Side-chain substitutions in a minibinder against a NusG-like protein

The target was a NusG-like N-terminal domain-containing protein from an unclassified Candidatus Pelagibacter.

Target sequence: MWIVAKIKLKEIYNFKKEMKKKLGNDIEFYYPTMLFNSQNKNKSRILKKMVLGSYIFCKHQSLEKNELLNQLKFTVGLNYFLLGYKYHQKQILNFIKYCKENEDLNGNLNQSFFSNLLKTSAKFMSGPLSGLIFEVVNKQKNRLSVLVNSKKIVVNKKSGYLYLPV

Starting binder sequence: EEEEVEEFLEVYERAIDFLFMYFFDNGGKISAAEIQRYFQRVEEAAVRYARRSDDDDSSSSSEAPLALYFLFLFLLRLFLSALQ

In silico complex, binder last:
């Protein structure tokens, strides 16, 4: 099972090192990253950023026991473990799989990862349907076919409705 | 522009923290109303940032806050599906 940990970002190397020391080198860590282009005063920098903030996933057979998690609570770089990980293993596994399938050669999430997020769901931000969540079924040059509560609706893009993916 | 990105990242990181606490902390329950408030805060920050990007000479790299907003909404949908 994958365990959810909140770590101190500046201590992530030390956290991983100490966990390997305590549990062995067969411990697995996963945290998706993206390349972030920072533009400042005509300067462009590319930074690697953990997209889940301070949260990482850890996997080791010993971590399935709450007694061991309590013994690990003072590990360098650890804020805490989230003990509810058991109830969401399917979602965690699906998310990790989706991330790994959309990594570039350097292990960062690629453009297709984010493009696929845009294609699944969106929320109207203005107009008479404001606040409603919809799935995009079909995109055309001037029209967008969507599902709202399983009902198909066609929205004219020229109407100026603002929407953001969800 | 870098200051506005940092403001969004602060809002985003707090929202991720509440999302994870809500779905992964059995003892520290965050109410559905609190999740909705954080969703609204992230949404407002993303909309404000998107409107500025439309009016600004910024490069397409300034769209990273929108990508993170989309990821937050994807995670929210994914983890909410577990409660259905």
């Amino acid at each position: 099972m994958w365990i959810v940990a909140k770590i101190k970002l500046k201590e992530i190397y030390n956290f991983k090192k100490e966990m390997k020391k305590k549990l062995g080198n067969d411990i697995e860590f996963y945290y998706p990253t993206m390349l972030f282009n920072s533009q400042n005063k005509n300067k462009s920098r590319i930074l690697k950023k953990m997209v889940l903030g301070s949260y990482i996933f850890c996997k080791h057979q010993s971590l399935e026991k709450n007694e061991l998690l309590n013994q690990l609570k003072f590990t360098v770089g650890l804020n805490y473990f989230l003990l509810g990980y058991k109830y969401h293993q399917k979602q965690i596994l699906n998310f990790i799989k989706y991330c790994k399938e959309n990594e570039d050669l350097n292990g960062n999430l690629n453009q297709s990862f984010f493009s696929n997020l845009l294609k699944t769901s969106a929320k109207f931000m203005s107009g008479p349907l404001s606040g409603l969540i919809f799935e995009v079924v079909n995109k055309q040059k001037n029209r967008l076919s969507v599902l709202v509560n399983s009902k198909k609706i066609v929205v004219n893009k020229k109407s100026g409705y603002l929407y953001l993916p969800v | 522009e870098e200051e506005e990105v940092e403001e969004f990242l602060e809002v985003y990181e707090r929202a991720i923290d509440f999302l994870f606490m809500y779905f992964f902390d059995n003892g520290g329950k965050i109410s559905a109303a609190e999740i909705q408030r954080y969703f609204q805060r992230v949404e407002e920050a993303a909309v404000r940032y998107a409107r500025r990007s439309d009016d600004d000479d910024s490069s397409s790299s300034s769209e990273a806050p929108l990508a993170l907003y989309f990821l937050f909404l994807f995670l929210l949908r994914l983890f909410l599906s577990a409660l259905q």

All target–binder complexes were computer models, and the binding outcomes drawn from them are predictions rather than measurements.

The first variant combined Phe20→Ser, Leu68→Val, Tyr69→Arg and Leu78→Gly in the binder. Phe20 had rested against target Val4, Leu52, Tyr55, Phe57 and Leu82, Leu68 against Met34 and Val51, and Leu78 against Gln91 and Phe95, while Tyr69 had no stable partner. Put simply, these substitutions made the predicted binding far weaker. No reliable pose emerged, plausibly because so much hydrophobic surface was removed at once.

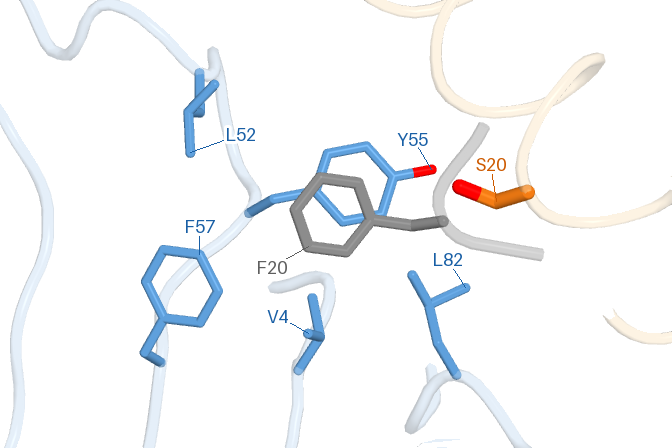
Binder Phe20→Ser, with the old side chain in gray, the new one in orange, and target Val4, Leu52, Tyr55, Phe57 and Leu82 in blue. Here and below, any dashes link polar atoms that lie close in one sampled model; some don't hold up in repeat predictions, and the text doesn't count them.

Ala67→Asn altered a third-helix residue that lay against target Phe114. Predicted affinity increased relative to the starting design, and this variant became the current lead. Asn67 kept the same partner, while binder Glu13 gained a salt bridge to target Lys49, Leu73 reached target Pro165, and some packing elsewhere was lost. The local contacts did not explain the gain.

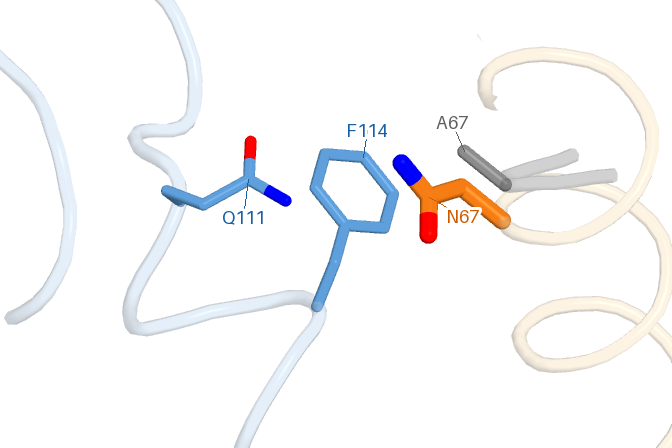
Ala67→Asn beside target Gln111 and Phe114.

Phe70→His and Phe74→Gln were introduced together. Phe70 had contacted target Leu117, Leu118 and Pro165, and Phe74 had contacted Phe95 and Leu117. The modeled variant bound far worse than the current lead. The pose shifted, leaving His70 on target Phe114 and Gln74 on Leu117 alone, which suggested that polar side chains suited this hydrophobic surface poorly.

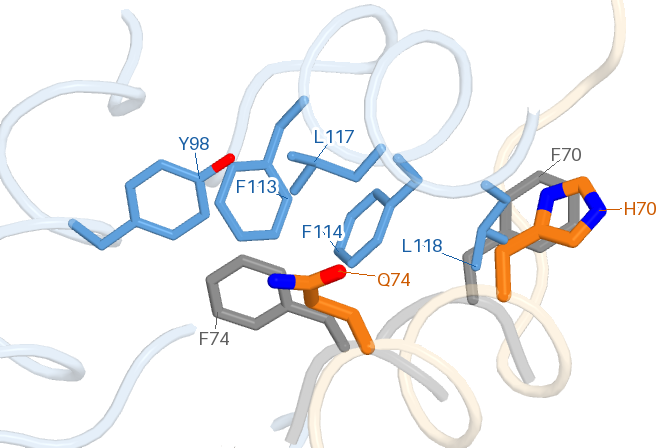
Phe70→His and Phe74→Gln near target Phe114, Leu117 and Leu118, with the old binder superimposed on the new pose.

Phe20→Glu replaced the first-helix ring that sat among target Val4, Leu52, Tyr55 and Phe57. Placed in the current lead, it severely impaired predicted binding. The complex no longer modeled reliably. This single substitution showed the importance of the position, probably because it exchanged extensive packing for a carboxylate that would be costly to bury.

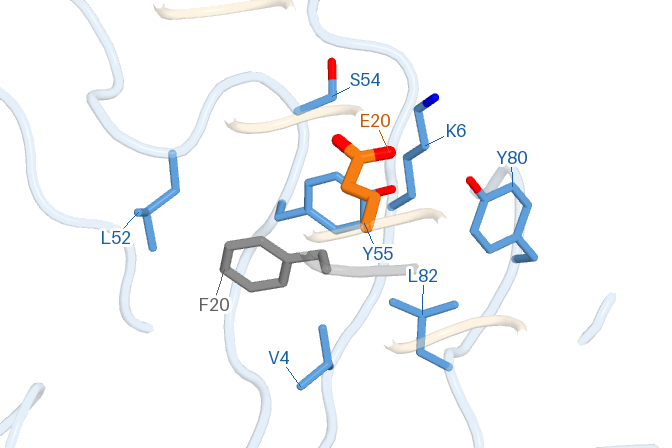
Phe20→Glu laid onto the earlier pose, near target Val4, Leu52, Tyr55 and Leu82.

Another variant carried Glu2→Leu, Tyr69→Trp, Phe74→Lys and Leu83→Gln. Tyr69 had packed against target Leu164 and Pro165, and Phe74 against Phe95 and Leu117; Glu2 had only grazed target Ser38 to Asn40, and Leu83 had grazed Tyr87 and His88. Expected affinity sank below that of the current lead. Leu2 brushed target Ser38, Trp69 and Gln83 had no lasting contacts, and Lys74, like glutamine before it, retained Leu117 but lost Phe95. Lost aromatic packing was a likely cause.

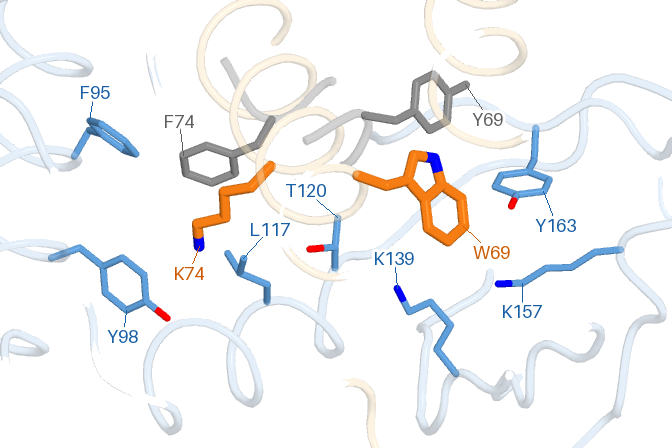
Phe74→Lys and Tyr69→Trp, with target Phe95, Tyr98, Leu117 and Tyr163.

Ala64→Asp changed a residue early in the third helix that touched target Phe36. Carrying it, the binder was predicted to bind much like the current lead, which was retained. Asp64 packed against target Met34 and Phe36 and hydrogen-bonded to the Asn37 backbone. The cost of desolvating its charge may have offset these additions.

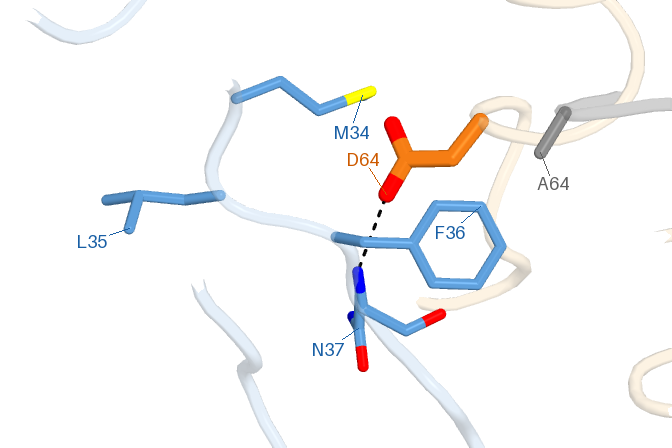
Ala64→Asp beside target Met34, Phe36 and Asn37.

Phe20→Leu, Phe23→Met, Ala46→Arg and Leu73→Phe were then combined. Phe20 had filled the hydrophobic site around target Leu52, Phe23 had lain on His88, Ala46 had skimmed Leu164, and Leu73 had contacted Pro165. Together they made the binder hold the target less tightly in the model. Arg46 hydrogen-bonded to the backbone of target Lys157, and Phe73 spread onto Thr120, Ala122, Tyr163 and Leu164. However, Leu20 kept only target Tyr55, and Met23 kept only a backbone hydrogen bond to His88. The first-helix losses apparently outweighed the gains.

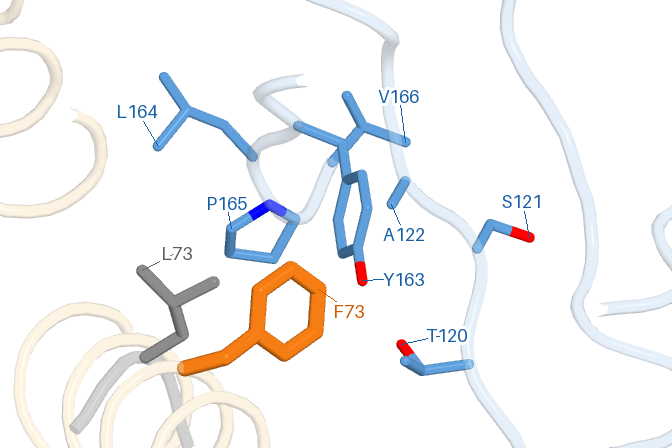
Leu73→Phe with target Thr120, Ala122, Tyr163, Leu164 and Pro165.

Phe20→Ile was paired with Tyr69→Glu, replacing the rings that contacted the target's Leu52 site and its Leu164 and Pro165, respectively. Computed affinity decreased sharply relative to the current lead. No credible pose was obtained. Either substitution could have contributed, but the results with leucine and isoleucine both suggested that position 20 needed aromatic size and shape as well as hydrophobicity.

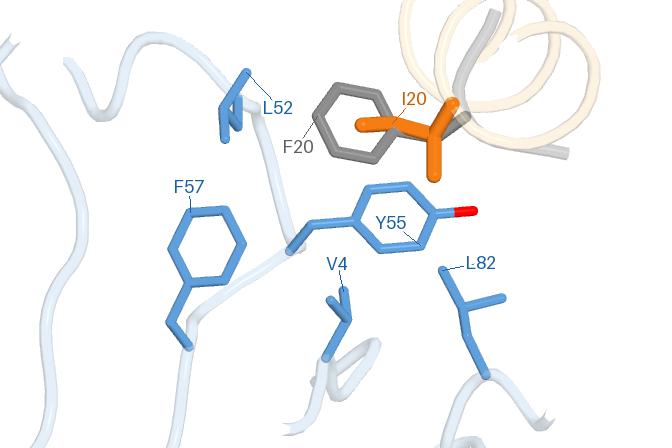
Phe20→Ile among target Val4, Leu52, Tyr55, Phe57 and Leu82.

The next variant contained Phe39→Met, Glu43→Arg, Asn67→Ala and Leu71→Phe. Phe39 had no persistent partner, and Glu43 had brushed target Met125 and Leu164. Asn67 had touched target Phe114, and Leu71 had nestled among Val51, Phe95, Phe113 and Leu117. This combination was predicted to bind worse. Met39 and Arg43 contributed little contact, Ala67 stayed on target Phe114, Phe71 added Leu52, and the salt bridge to target Lys49 disappeared. Reversing the earlier favorable substitution at position 67 may have accounted for part of the decline.

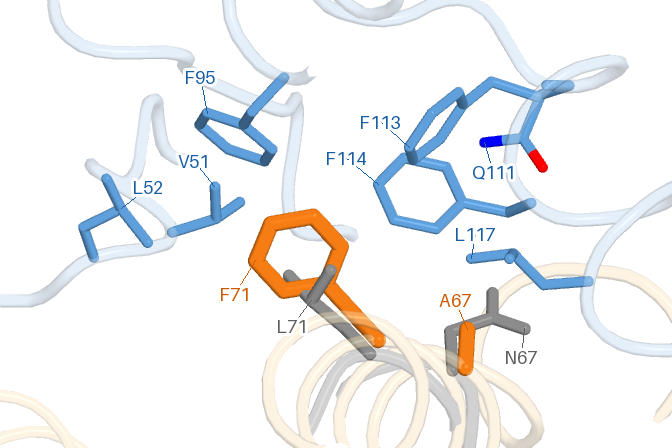
Leu71→Phe and Asn67→Ala near target Val51, Leu52, Phe95, Phe113 and Phe114.

Glu2→His modified the binder's amino-terminal end, which only skirted target Ser38, Gln39 and Asn40. Swapped into the current lead, it did not appreciably alter predicted binding and was not adopted. His2 hydrogen-bonded to the backbone of target Gln39, but such an exposed bond probably offered little advantage over one to water.

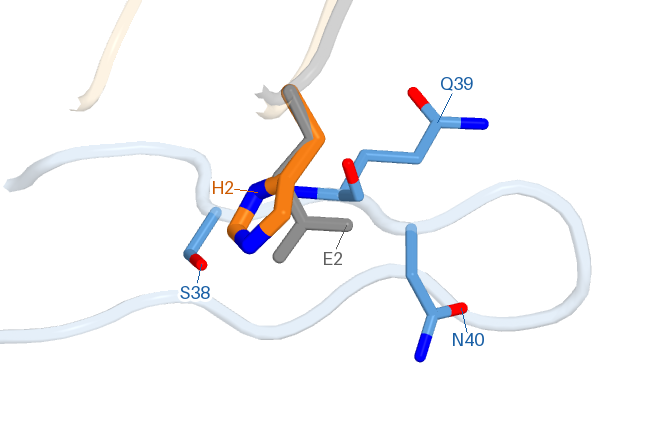
Glu2→His near target Ser38, Gln39 and Asn40, with the old binder overlaid on the new pose.

Asn26→Gly and Ser61→Asp both fell in binder loops, where Asn26 had contacted target Leu83 and Ser61 had no consistent partner. Expected affinity stayed level with the current lead, and neither was kept. Gly26 only brushed target Gly84, while Asp61 hydrogen-bonded to Asn37. Either these peripheral contacts mattered little or their effects canceled.

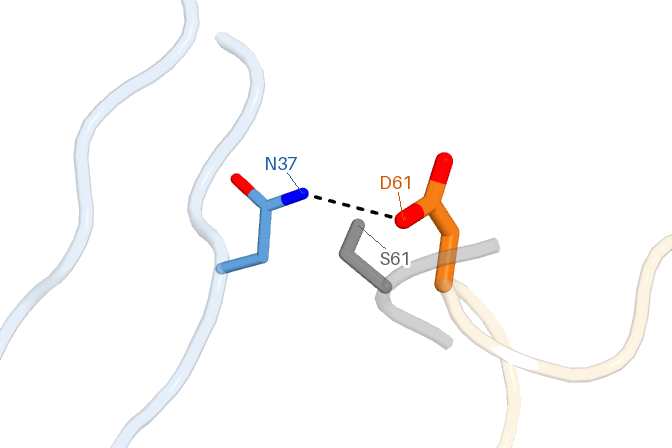
Ser61→Asp beside target Asn37, with the old binder placed on the new pose.

Val47→Arg lengthened a second-helix side chain that had scarcely reached target Leu164. With it, the modeled binder bound like the current lead, which remained unchanged. Arg47 lay against target Gly160, and hydrogen bonds to target Lys139 and Lys141 appeared elsewhere. Like the other polar additions at the rim, these seemed to add little.

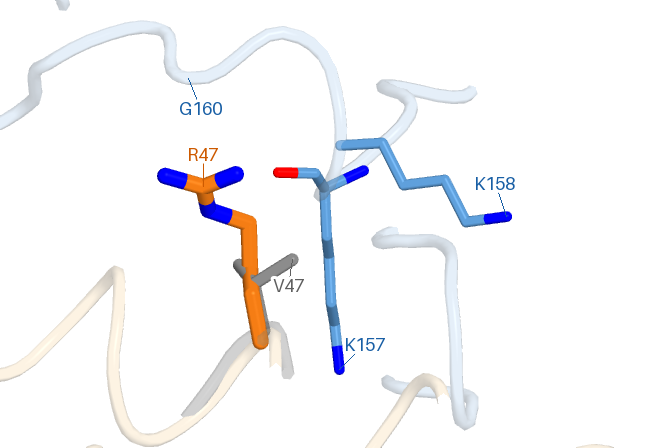
Val47→Arg near target Lys157, Lys158 and Gly160, with the old binder superimposed on the new pose.

Glu13→Met removed the binder's salt-bridge partner for target Lys49. The binder was predicted to hold the target about as tightly as before, and Glu13 was retained. The pose shifted, Met13 met target Gly53, and new packing formed with target Leu82, Leu162 and Leu164. The salt bridge thus appeared dispensable, or at least replaceable.

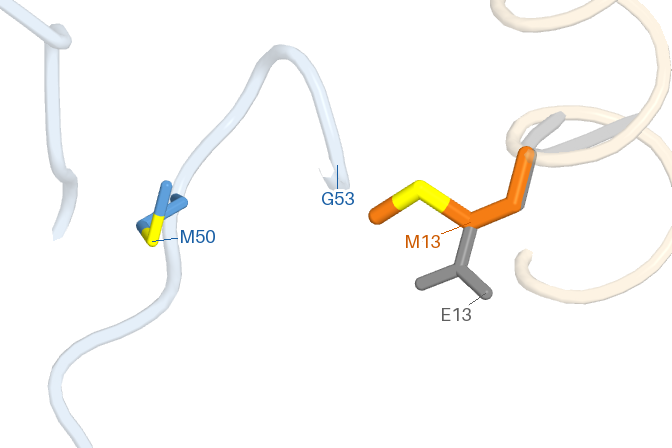
Glu13→Met near target Met50 and Gly53, with the old binder overlaid on the new pose.

Val5→Met and Val11→Ile enlarged two first-helix residues, of which only Val5 had a steady partner, target Phe36. Predicted affinity rose, and the variant became the current lead. Met5 remained on target Phe36, which binder Leu68 now also reached, while Ile11 stayed clear of the target. Better coverage of that ring or a more stable helix could have been responsible, as the substitutions were not tested separately.

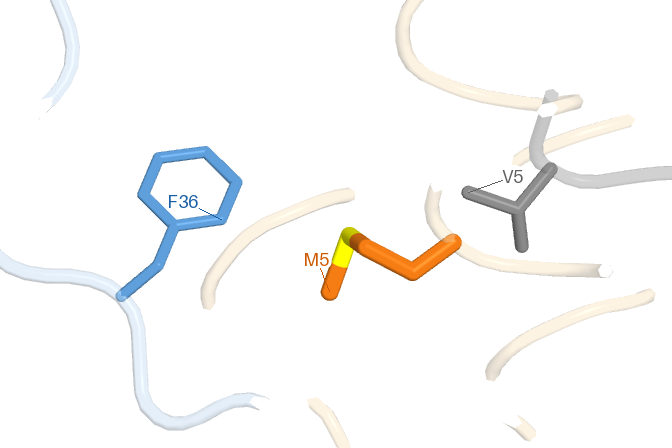
Val5→Met against target Phe36.

Phe18→Gln, Gly27→Gln, Ala64→Asp and Phe70→Leu followed. Phe18 and Gly27 had made no regular contact, Ala64 had touched target Phe36, and Phe70 had lain across Leu117, Leu118 and Lys139. The modeled variant bound better, and all four were carried into the current lead. Leu70 preserved the ring's partners, Asp64 repeated its earlier contacts, and binder Leu66 reached target Lys139, while both glutamines stayed off the interface. Asp64 had been neutral alone, so the benefit may have come from the fit of Leu70 or from the glutamines' effect on the binder itself.

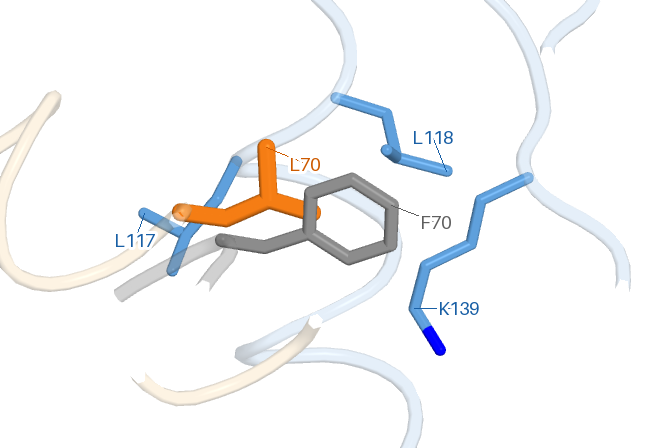
Phe70→Leu against target Leu117, Leu118 and Lys139.

Leu75→Ala and Leu80→Lys altered the third helix, where Leu75 had pressed on target Phe95 and Leu80 had no steady partner. Introduced into the current lead, they impaired predicted binding. Ala75 hardly reached target Phe95, Lys80 remained unengaged, and the pose shifted, losing contacts with target Lys139 and Leu164. Alanine was probably too short to support the helix there.

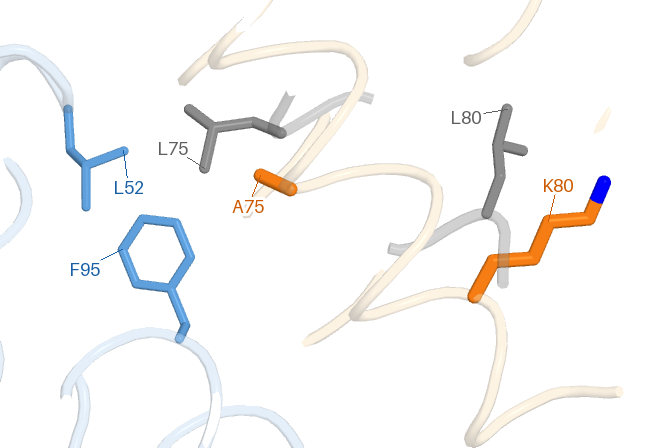
Leu75→Ala and Leu80→Lys, with target Leu52 and Phe95.

Phe23→Trp, Ser62→Ala, Leu70→Val and Leu83→Gly were examined together. Phe23 had engaged target His88, and Leu70 had spanned Leu117, Leu118 and Lys139; Ser62 and Leu83 had merely grazed target Asn37 and His88, respectively. Expected affinity fell below the current lead's. Trp23 kept its contacts, but Val70 lost target Lys139, and Ala62 and Gly83 had no stable partners. Valine's shorter reach, and the low helix propensity of valine and glycine, were possible reasons.

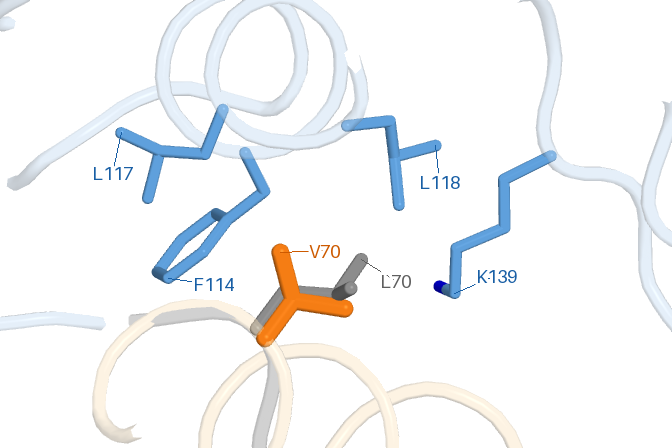
Leu70→Val near target Phe114, Leu117, Leu118 and Lys139.

Pro65→Tyr was combined with Leu71→Phe. Pro65 had no lasting contact, whereas Leu71 had sat among target Val51, Phe95 and Phe113. Carrying both, the binder was predicted to bind worse than the current lead. Tyr65 reached target Phe36 and Phe71 added Leu52, Leu109 and Phe114, but contacts with target Tyr80, Gln91 and Lys139 were lost elsewhere. Both variants containing Phe71 scored poorly, hinting at overfilling, although it was never tested alone.

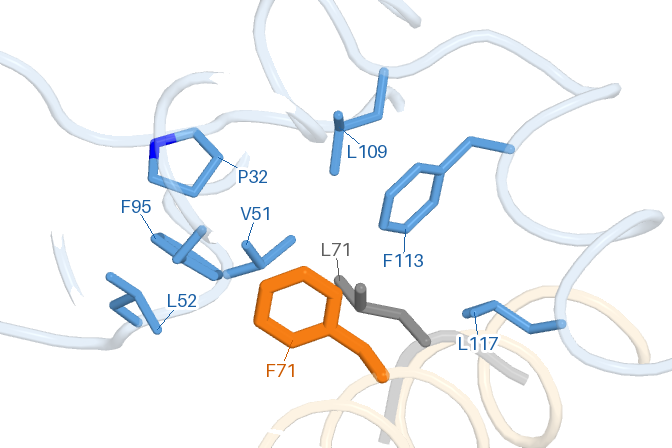
Leu71→Phe among target Val51, Leu52, Phe95, Leu109 and Phe113.

The best design overall carried Val5→Met, Val11→Ile, Phe18→Gln, Gly27→Gln, Ala64→Asp, Ala67→Asn and Phe70→Leu. Its interface was modeled with confidence, and it was predicted to bind far better than the starting design.

Final binder sequence: EEEEMEEFLEIYERAIDQLFMYFFDNQGKISAAEIQRYFQRVEEAAVRYARRSDDDDSSSSSEDPLNLYLLFLFLLRLFLSALQ

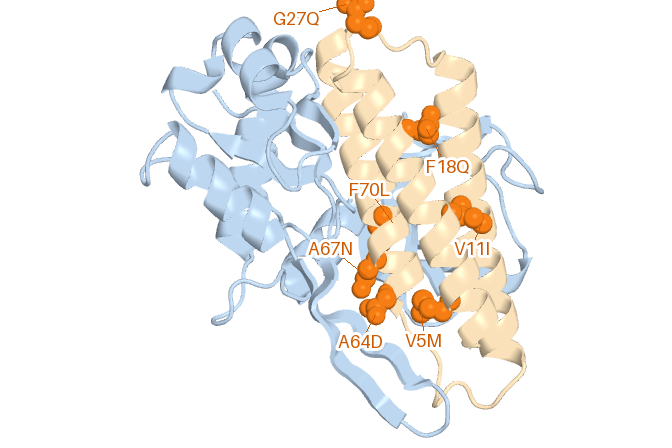
The final complex, with the target in pale blue, the binder in pale orange and the side chains that differ from the start as orange spheres.

The predictions favored hydrophobic packing by the binder's first and third helices. The clearest preference was for Phe20 against target Val4, Leu52, Tyr55 and Phe57, since every variant that replaced it fared worse. Nearby, binder Phe23 and Phe24 covered target His88, and Asp17, never varied, paired with target Lys6 and Tyr55. Along the third helix, the favored arrangement placed leucine at 70, 71, 75 and 78 and phenylalanine at 74, over the surface formed by target Phe95, Phe113, Leu117 and Leu118, although this evidence came from combined substitutions. Asn67 was preferred to alanine beside target Phe114, and Met5 and Asp64 were well accommodated at target Phe36.

The models argued against polar, charged or very short side chains in these hydrophobic patches, with leucine the only favorable replacement at position 70, and tentatively against extra bulk at 71. Additional hydrogen bonds at the rim were tolerated but brought no clear predicted gain.